Interviewer: The target is the HicB-like antitoxin of toxin-antitoxin system domain-containing protein.

Target sequence: MLDTNKREFYVVIERDEDGYYVGEVPQLKACYSQGETIDELMSNIKEVIELCLEEETNVNLPGFVGIQKVVI

Starting minibinder: HEKRPRRLIRLGRRVSPRVQKYIIQLVQAYREGAGDKSPEEIADEMDRILESADGLSDDEQQFLRIAVKLIRRMLASR

Predicted structure:
Amino acid sequence: MLDTNKREFYVVIERDEDGYYVGEVPQLKACYSQGETIDELMSNIKEVIELCLEEETNVNLPGFVGIQKVVI
Amino acid sequence: HEKRPRRLIRLGRRVSPRVQKYIIQLVQAYREGAGDKSPEEIADEMDRILESADGLSDDEQQFLRIAVKLIRRMLASR
Repeated sequence: MLDTNKREFYVVIERDEDGYYVGEVPQLKACYSQGETIDELMSNIKEVIELCLEEETNVNLPGFVGIQKVVI
Repeated sequence: HEKRPRRLIRLGRRVSPRVQKYIIQLVQAYREGAGDKSPEEIADEMDRILESADGLSDDEQQFLRIAVKLIRRMLASR
């Protein structure tokens, strides 16, 4: 039985060469967005997340388990 | 607004050169329609662009479908 409950998503953020913040959601296929500030990026990526979930007729989440920092 | 179409073009470049080519066509359809075409005519043009897209991975195809959905939201907000 598919779980229709709200899910948590991670946004991996980088700053591109033009100074824009680019976000990617590793849990979803083709889920990217951009913003001039992190706040704008987070607003824009929420819209894209919703569209990505609509596009998937089946639950197609990868085996994503999280993001871990490694210090060297 | 110009922000949203520019965002799509920039994101398309990050995905691949072929995807960017189709994103530019989709944005052109949006921009040209502003003057003379109904939202339905613009939607039909975008569907034709998607149907013409060939040789794309599943991820690339989904990115284009998401882009069309975003453009449709831009049209609805006019």

Designer: Every structure and binding outcome discussed here is a computed prediction, not a measurement.

Interviewer: What does Leu11Trp do in the binder's first helix?

Designer: The modelled interaction gets weaker. Leu11 rests against target Tyr32, Ser33 and Gln34, and with tryptophan the binder has no reliable placement. The larger ring probably does not fit against that strand.

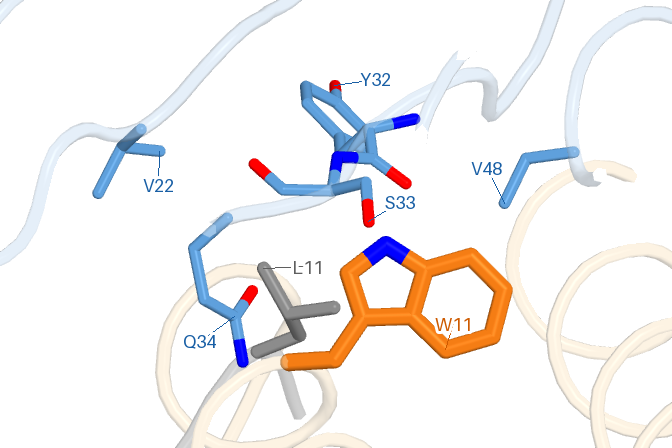
Leu11Trp, with the old side chain gray, the new one orange, and target Val22, Tyr32, Ser33, Gln34 and Val48 blue. These views use one predicted model apiece and draw its polar contacts as dashes; a bond that most other predictions lack is treated as absent in the text.

Interviewer: And Phe63Leu, in the fourth helix?

Designer: It is predicted to destabilize the complex. Phe63 lies against target Tyr32, and leucine leaves the binding position uncertain. Both are hydrophobic, so the ring's shape or reach may matter.

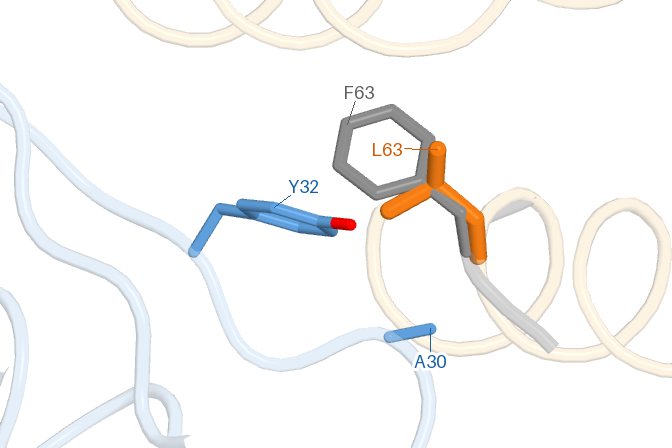
Phe63Leu beside target Ala30 and Tyr32.

Interviewer: What about Arg4Asn/Ile66Phe, with a mutation in each of those helices?

Designer: The modelled interaction gets much weaker. In the parent sequence, Arg4 forms a salt bridge with target Glu47, and Ile66 nestles against target Leu51 and Cys52. This design has no dependable pose, which could reflect the lost charge, the added bulk or both.

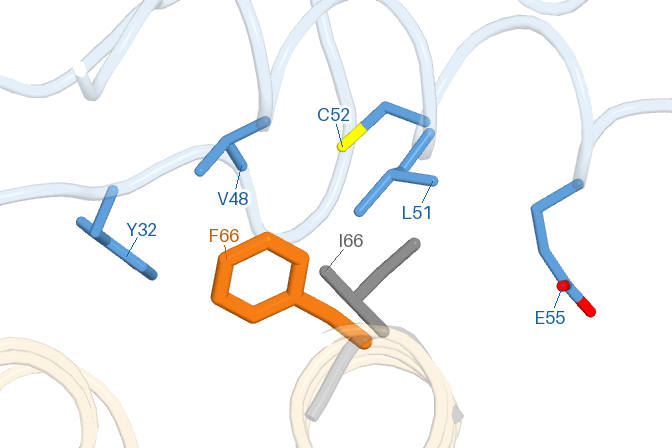
Ile66Phe laid onto the earlier pose, near target Val48, Leu51 and Cys52.

Interviewer: How does Phe63Tyr/Ile66Met fare?

Designer: It is predicted to destabilize the complex severely. The original side chains meet target Tyr32, Leu51 and Cys52, but their replacements cannot be placed with confidence. Tyrosine's hydroxyl and methionine's flexibility could each disturb a close hydrophobic fit.

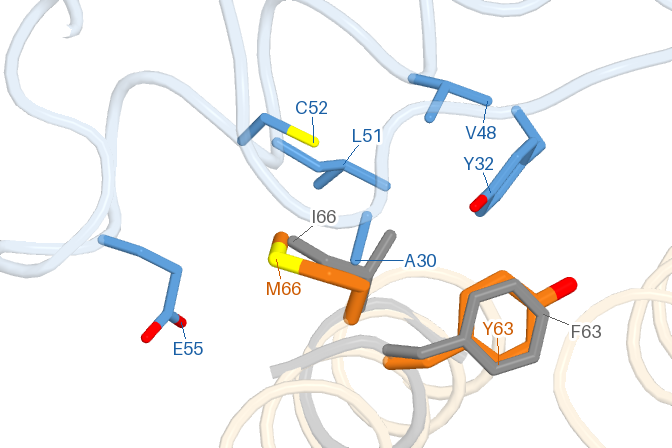
Phe63Tyr/Ile66Met with target Ala30, Tyr32, Leu51 and Cys52.

Interviewer: What happens with Lys3Met/Ile66Ala?

Designer: The modelled interaction becomes far weaker, with no convincing arrangement of the partners. Methionine cannot make Lys3's salt bridges to target Glu36 and Glu40, and alanine offers little surface to target Leu51 and Cys52. Either loss could be responsible.

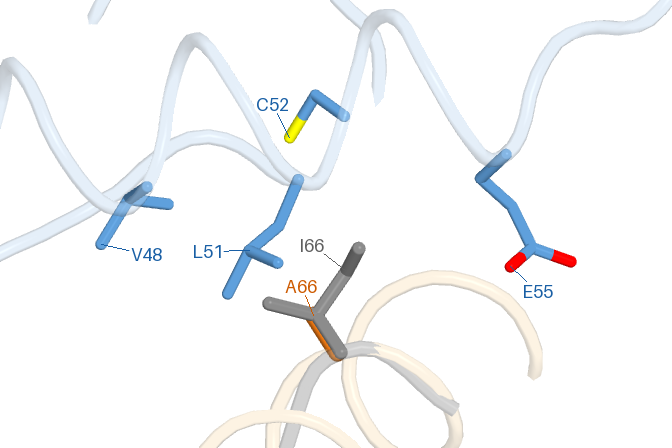
Ile66Ala laid onto the earlier pose, near target Val48, Leu51, Cys52 and Glu55.

Interviewer: And Arg10Trp, in the first helix?

Designer: That mutation is predicted to destabilize the complex. Arg10 lies along target Tyr20 and Gln34, whereas tryptophan only grazes Gln34. Binder Arg13 and Arg14 gain salt bridges, but Arg4 loses its bridge to target Glu47, and Arg7 and Leu11 lose some packing. The ring seems to alter how the helix sits.

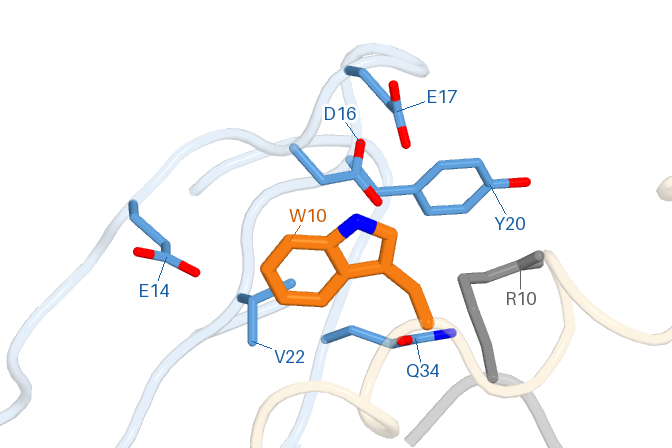
Arg10Trp among target Asp16, Tyr20, Val22 and Gln34.

Interviewer: What comes of Ile66Leu/Arg73Glu?

Designer: A much weaker modelled interaction, without a trustworthy pose. Binder Arg73, in the fourth helix, touches target Leu51 and pairs with Glu47, which would probably repel a glutamate. Leucine also changes the branching against target Leu51 and Cys52, so charge reversal cannot take all the blame with certainty.

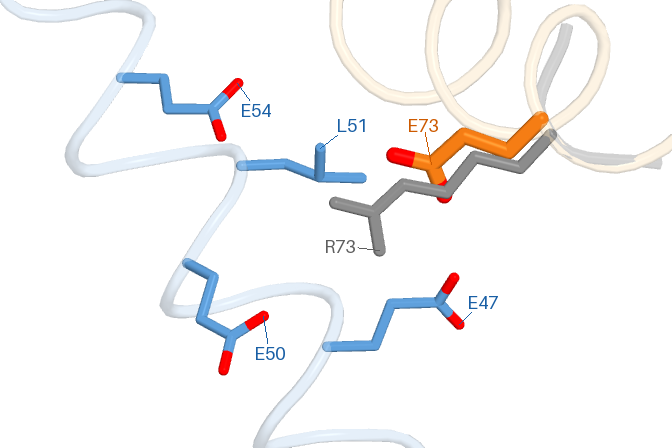
Arg73Glu laid onto the earlier pose, facing target Glu47, Glu50, Leu51 and Glu54.

Interviewer: How about Arg65His/Lys69Arg, on that same helix?

Designer: The pair is predicted to destabilize the complex. Arg65 forms a salt bridge with target Glu55, which histidine hardly reaches. Arg69 preserves lysine's contact with target Leu51 and its bridges to Glu54 and Glu55. The shorter, mostly neutral histidine is therefore the likelier cause, though its effect is not isolated.

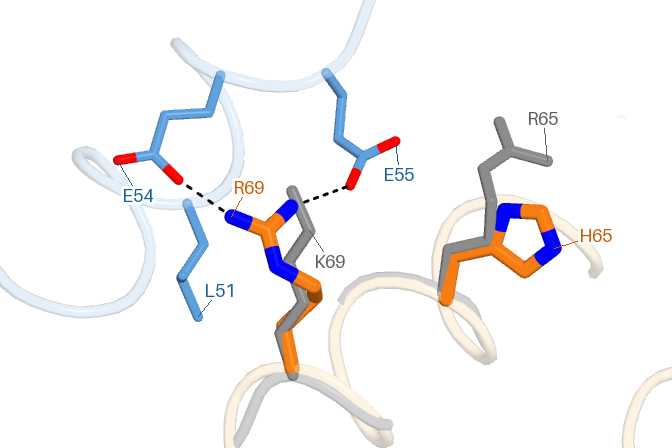
Arg65His/Lys69Arg opposite target Leu51, Glu54 and Glu55.

Interviewer: What does Gln62Thr do?

Designer: The modelled interaction gets stronger, and this design becomes the parent sequence. Gln62, in the fourth helix, hydrogen bonds to the backbone of target Lys29 and touches Lys29, Ala30 and Glu55. Threonine keeps only the packing against the Lys29 and Ala30 loop. A compact side chain may sit more easily there, but the contacts alone do not explain the gain.

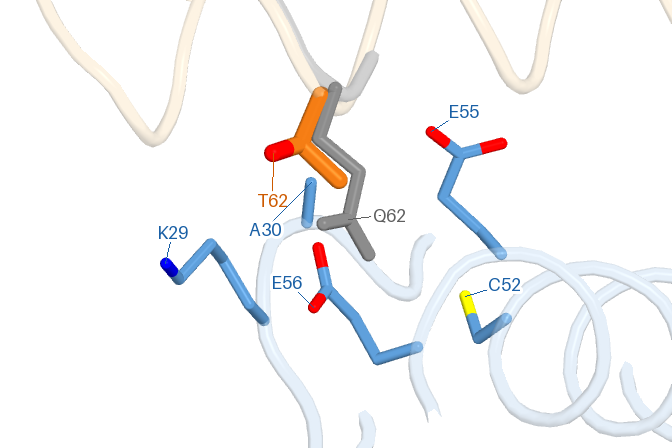
Gln62Thr with target Lys29, Ala30 and Glu55.

Interviewer: Building on that, what about Lys69Val?

Designer: Valine makes the modelled interaction weaker. It still touches target Leu51 but gives up the salt bridges to Glu54 and Glu55. Other contacts shift too: binder Thr62 gains a hydrogen bond to target Thr57, while Lys3 and Arg73 lose bridges to target Glu40 and Glu50, respectively. Hydrophobic contact alone appears insufficient here.

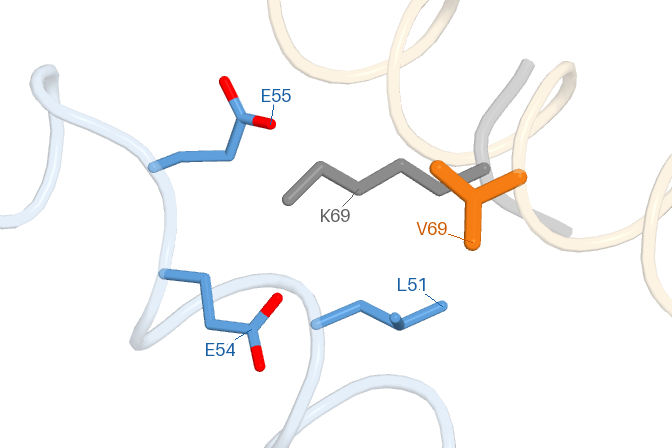
Lys69Val beside target Leu51, Glu54 and Glu55.

Interviewer: And Lys69Tyr?

Designer: It is predicted to destabilize the complex greatly, and no clear pose emerges. Like valine, tyrosine lacks the charge to pair with target Glu54 and Glu55. Fitting its rigid ring beside target Leu51 may add a further cost.

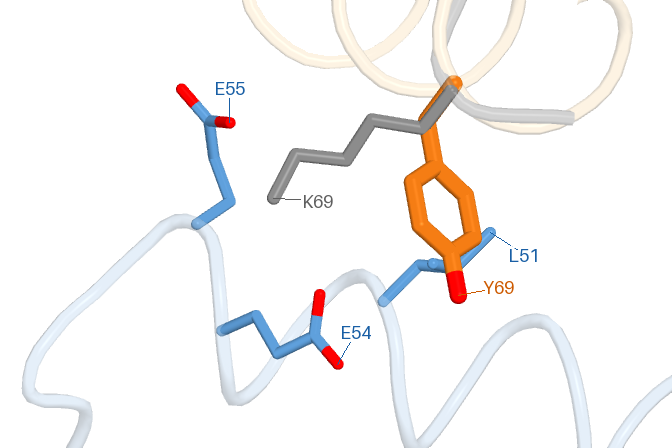
Lys69Tyr laid onto the earlier pose, near target Leu51, Glu54 and Glu55.

Interviewer: How does Arg7Gln/Asp59Glu turn out?

Designer: It is predicted to stabilize the complex, so both mutations join the parent sequence. In the first helix, Gln7 keeps arginine's packing against target Gln34 and adds a backbone hydrogen bond to it. In the fourth, Asp59 touches target Lys29, while the longer glutamate also reaches Ala30 and hydrogen bonds to Tyr32. Either mutation, or both, could supply the benefit.

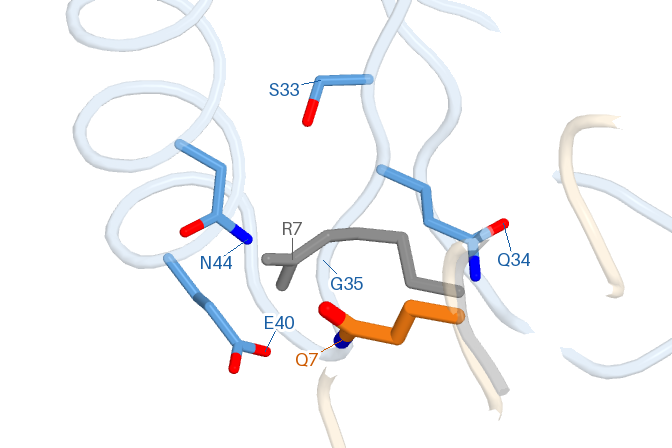
Arg7Gln with target Ser33, Gln34, Glu40 and Asn44.

Interviewer: What about Arg14Phe/Val15Gln, in the first helix?

Designer: The modelled interaction gets weaker. Phenylalanine retains Arg14's contact with target Val22 but loses the salt bridge to target Glu14. Val15 sits against target Tyr32, which the polar glutamine merely brushes. Both changes may contribute, and new contacts from binder Arg13 and Phe63 apparently do not compensate.

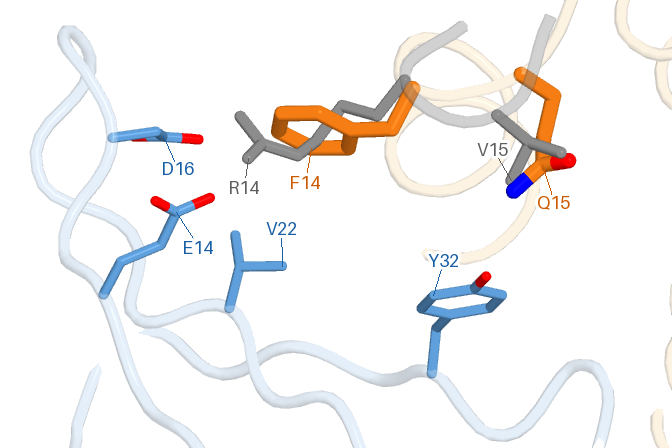
Arg14Phe/Val15Gln near target Glu14, Asp16, Val22 and Tyr32.

Interviewer: And Arg14Trp?

Designer: With tryptophan the modelled interaction gets stronger, and the mutation is carried forward. The salt bridge to target Glu14 gives way to a hydrogen bond, and the ring lies against target Glu14, Val22 and Tyr32. Tryptophan offers both a broad surface and a hydrogen bond donor, which phenylalanine lacks. That plausibly outweighs binder Glu59 now sitting near the like-charged target Glu24.

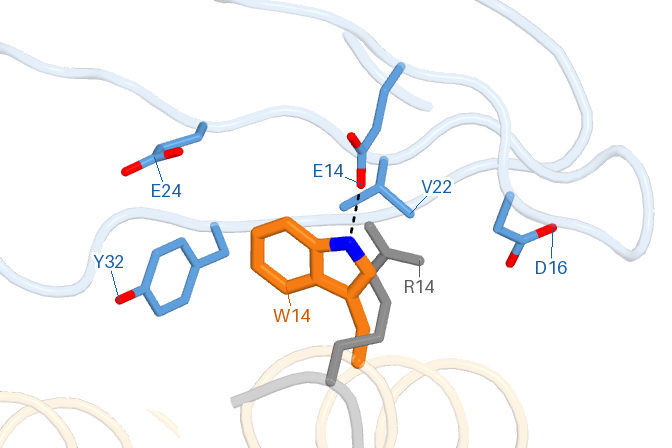
Arg14Trp among target Glu14, Val22, Glu24 and Tyr32.

Interviewer: What does Arg73Lys change?

Designer: The modelled interaction stays about the same, and the parent sequence keeps arginine. Lysine preserves the packing against target Glu47 and Leu51 and the bridge to Glu47, but drops those to Glu50 and Glu54. Binder Arg10 also loses its bridge to target Asp16. This suggests those lost pairings add little.

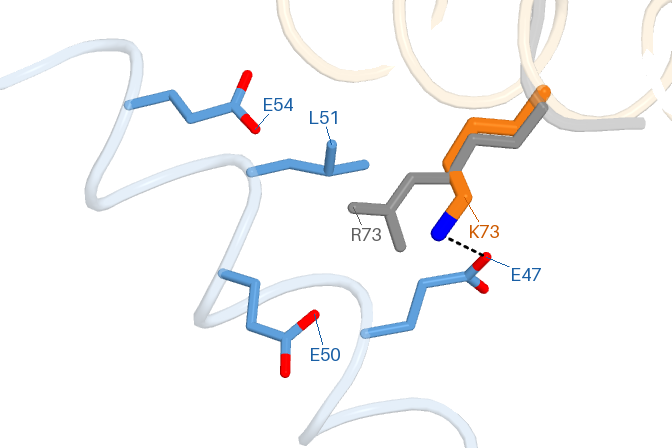
Arg73Lys facing target Glu47, Glu50, Leu51 and Glu54.

Interviewer: How does Leu11Thr fare?

Designer: It is predicted to destabilize the complex sharply. In the parent sequence, Leu11 presses against target Tyr32 and Ser33, while threonine leaves the binder's placement unresolved. It is probably too short and polar, and it favors helices less. Together with the tryptophan result, this suggests a site suited to a medium-sized hydrophobic residue.

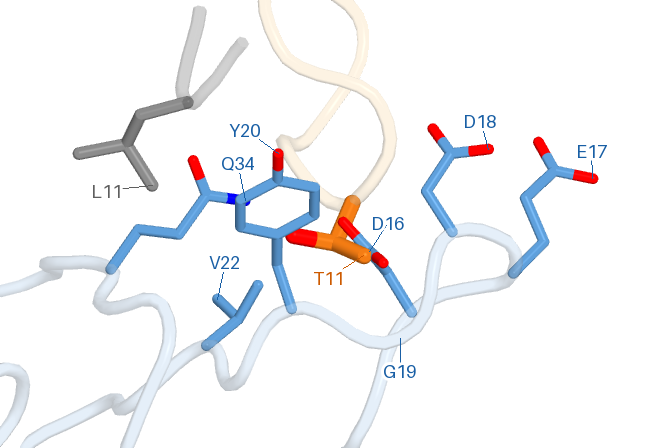
Leu11Thr laid onto the earlier pose, with target Asp16, Tyr20, Val22 and Gln34.

Interviewer: What happens with Gln7Tyr?

Designer: The modelled interaction gets far weaker. In the current parent sequence, Gln7 hydrogen bonds to target Glu40 and Asn44, whereas tyrosine finds no consistent partner. The binder shifts: Arg4 leaves target Glu47 for Asp16, Asp18 and Tyr20, and binder Arg10 and Leu11 lose contact with target Tyr20 and Ser33, respectively. The rigid ring may not fit this polar site.

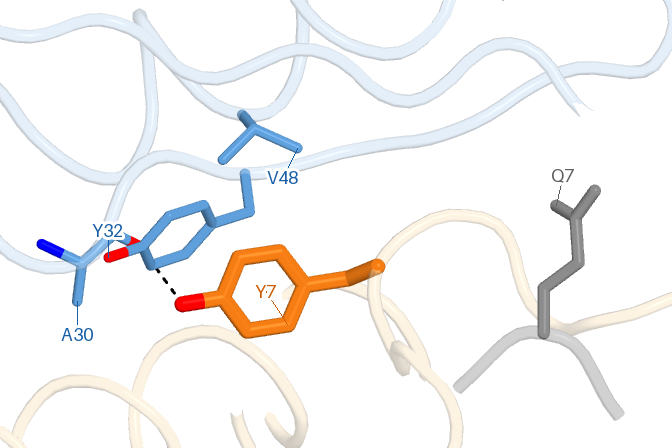
Gln7Tyr, with the old binder laid onto the new pose and target Ala30, Tyr32 and Val48 drawn.

Interviewer: Which design is best overall?

Designer: The one carrying Arg7Gln/Arg14Trp/Asp59Glu/Gln62Thr. Its modelled interaction is much stronger than the starting design's, and its interface is predicted with confidence.

Final sequence: HEKRPRQLIRLGRWVSPRVQKYIIQLVQAYREGAGDKSPEEIADEMDRILESADGLSDEEQTFLRIAVKLIRRMLASR

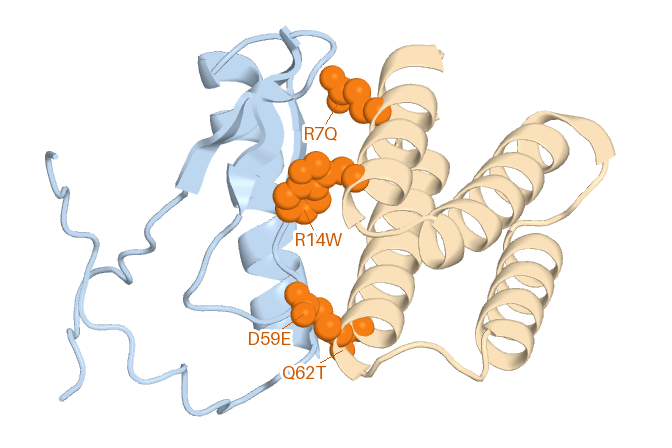
The whole final complex, with the target pale blue, the binder pale orange and the side chains that differ from the start as orange spheres.

Interviewer: So what does this target want from a binder?

Designer: The predictions favor a closely fitted hydrophobic center, supplied by the binder's first and fourth helices. Leu11, Trp14, Val15 and Phe63 gather around target Tyr32, with Trp14 also hydrogen bonding to target Glu14. Binder Ile66 and Leu70 cover target Leu51, although Val15 and Ile66 change only alongside other mutations, and Leu70 is never varied.

Around that center, they favor glutamine at binder position 7 together with glutamate at 59, both making hydrogen bonds, and a compact threonine at 62. Positive side chains at 3, 4, 10, 13, 65, 69 and 73 meet the target's acidic surface, with lysine and arginine about equal at 73.

They disfavor a much larger or a small polar residue at 11, leucine in place of the ring at 63, bulky aromatics at 7, 10 and 69, and giving up the positive charge facing target Glu54 and Glu55.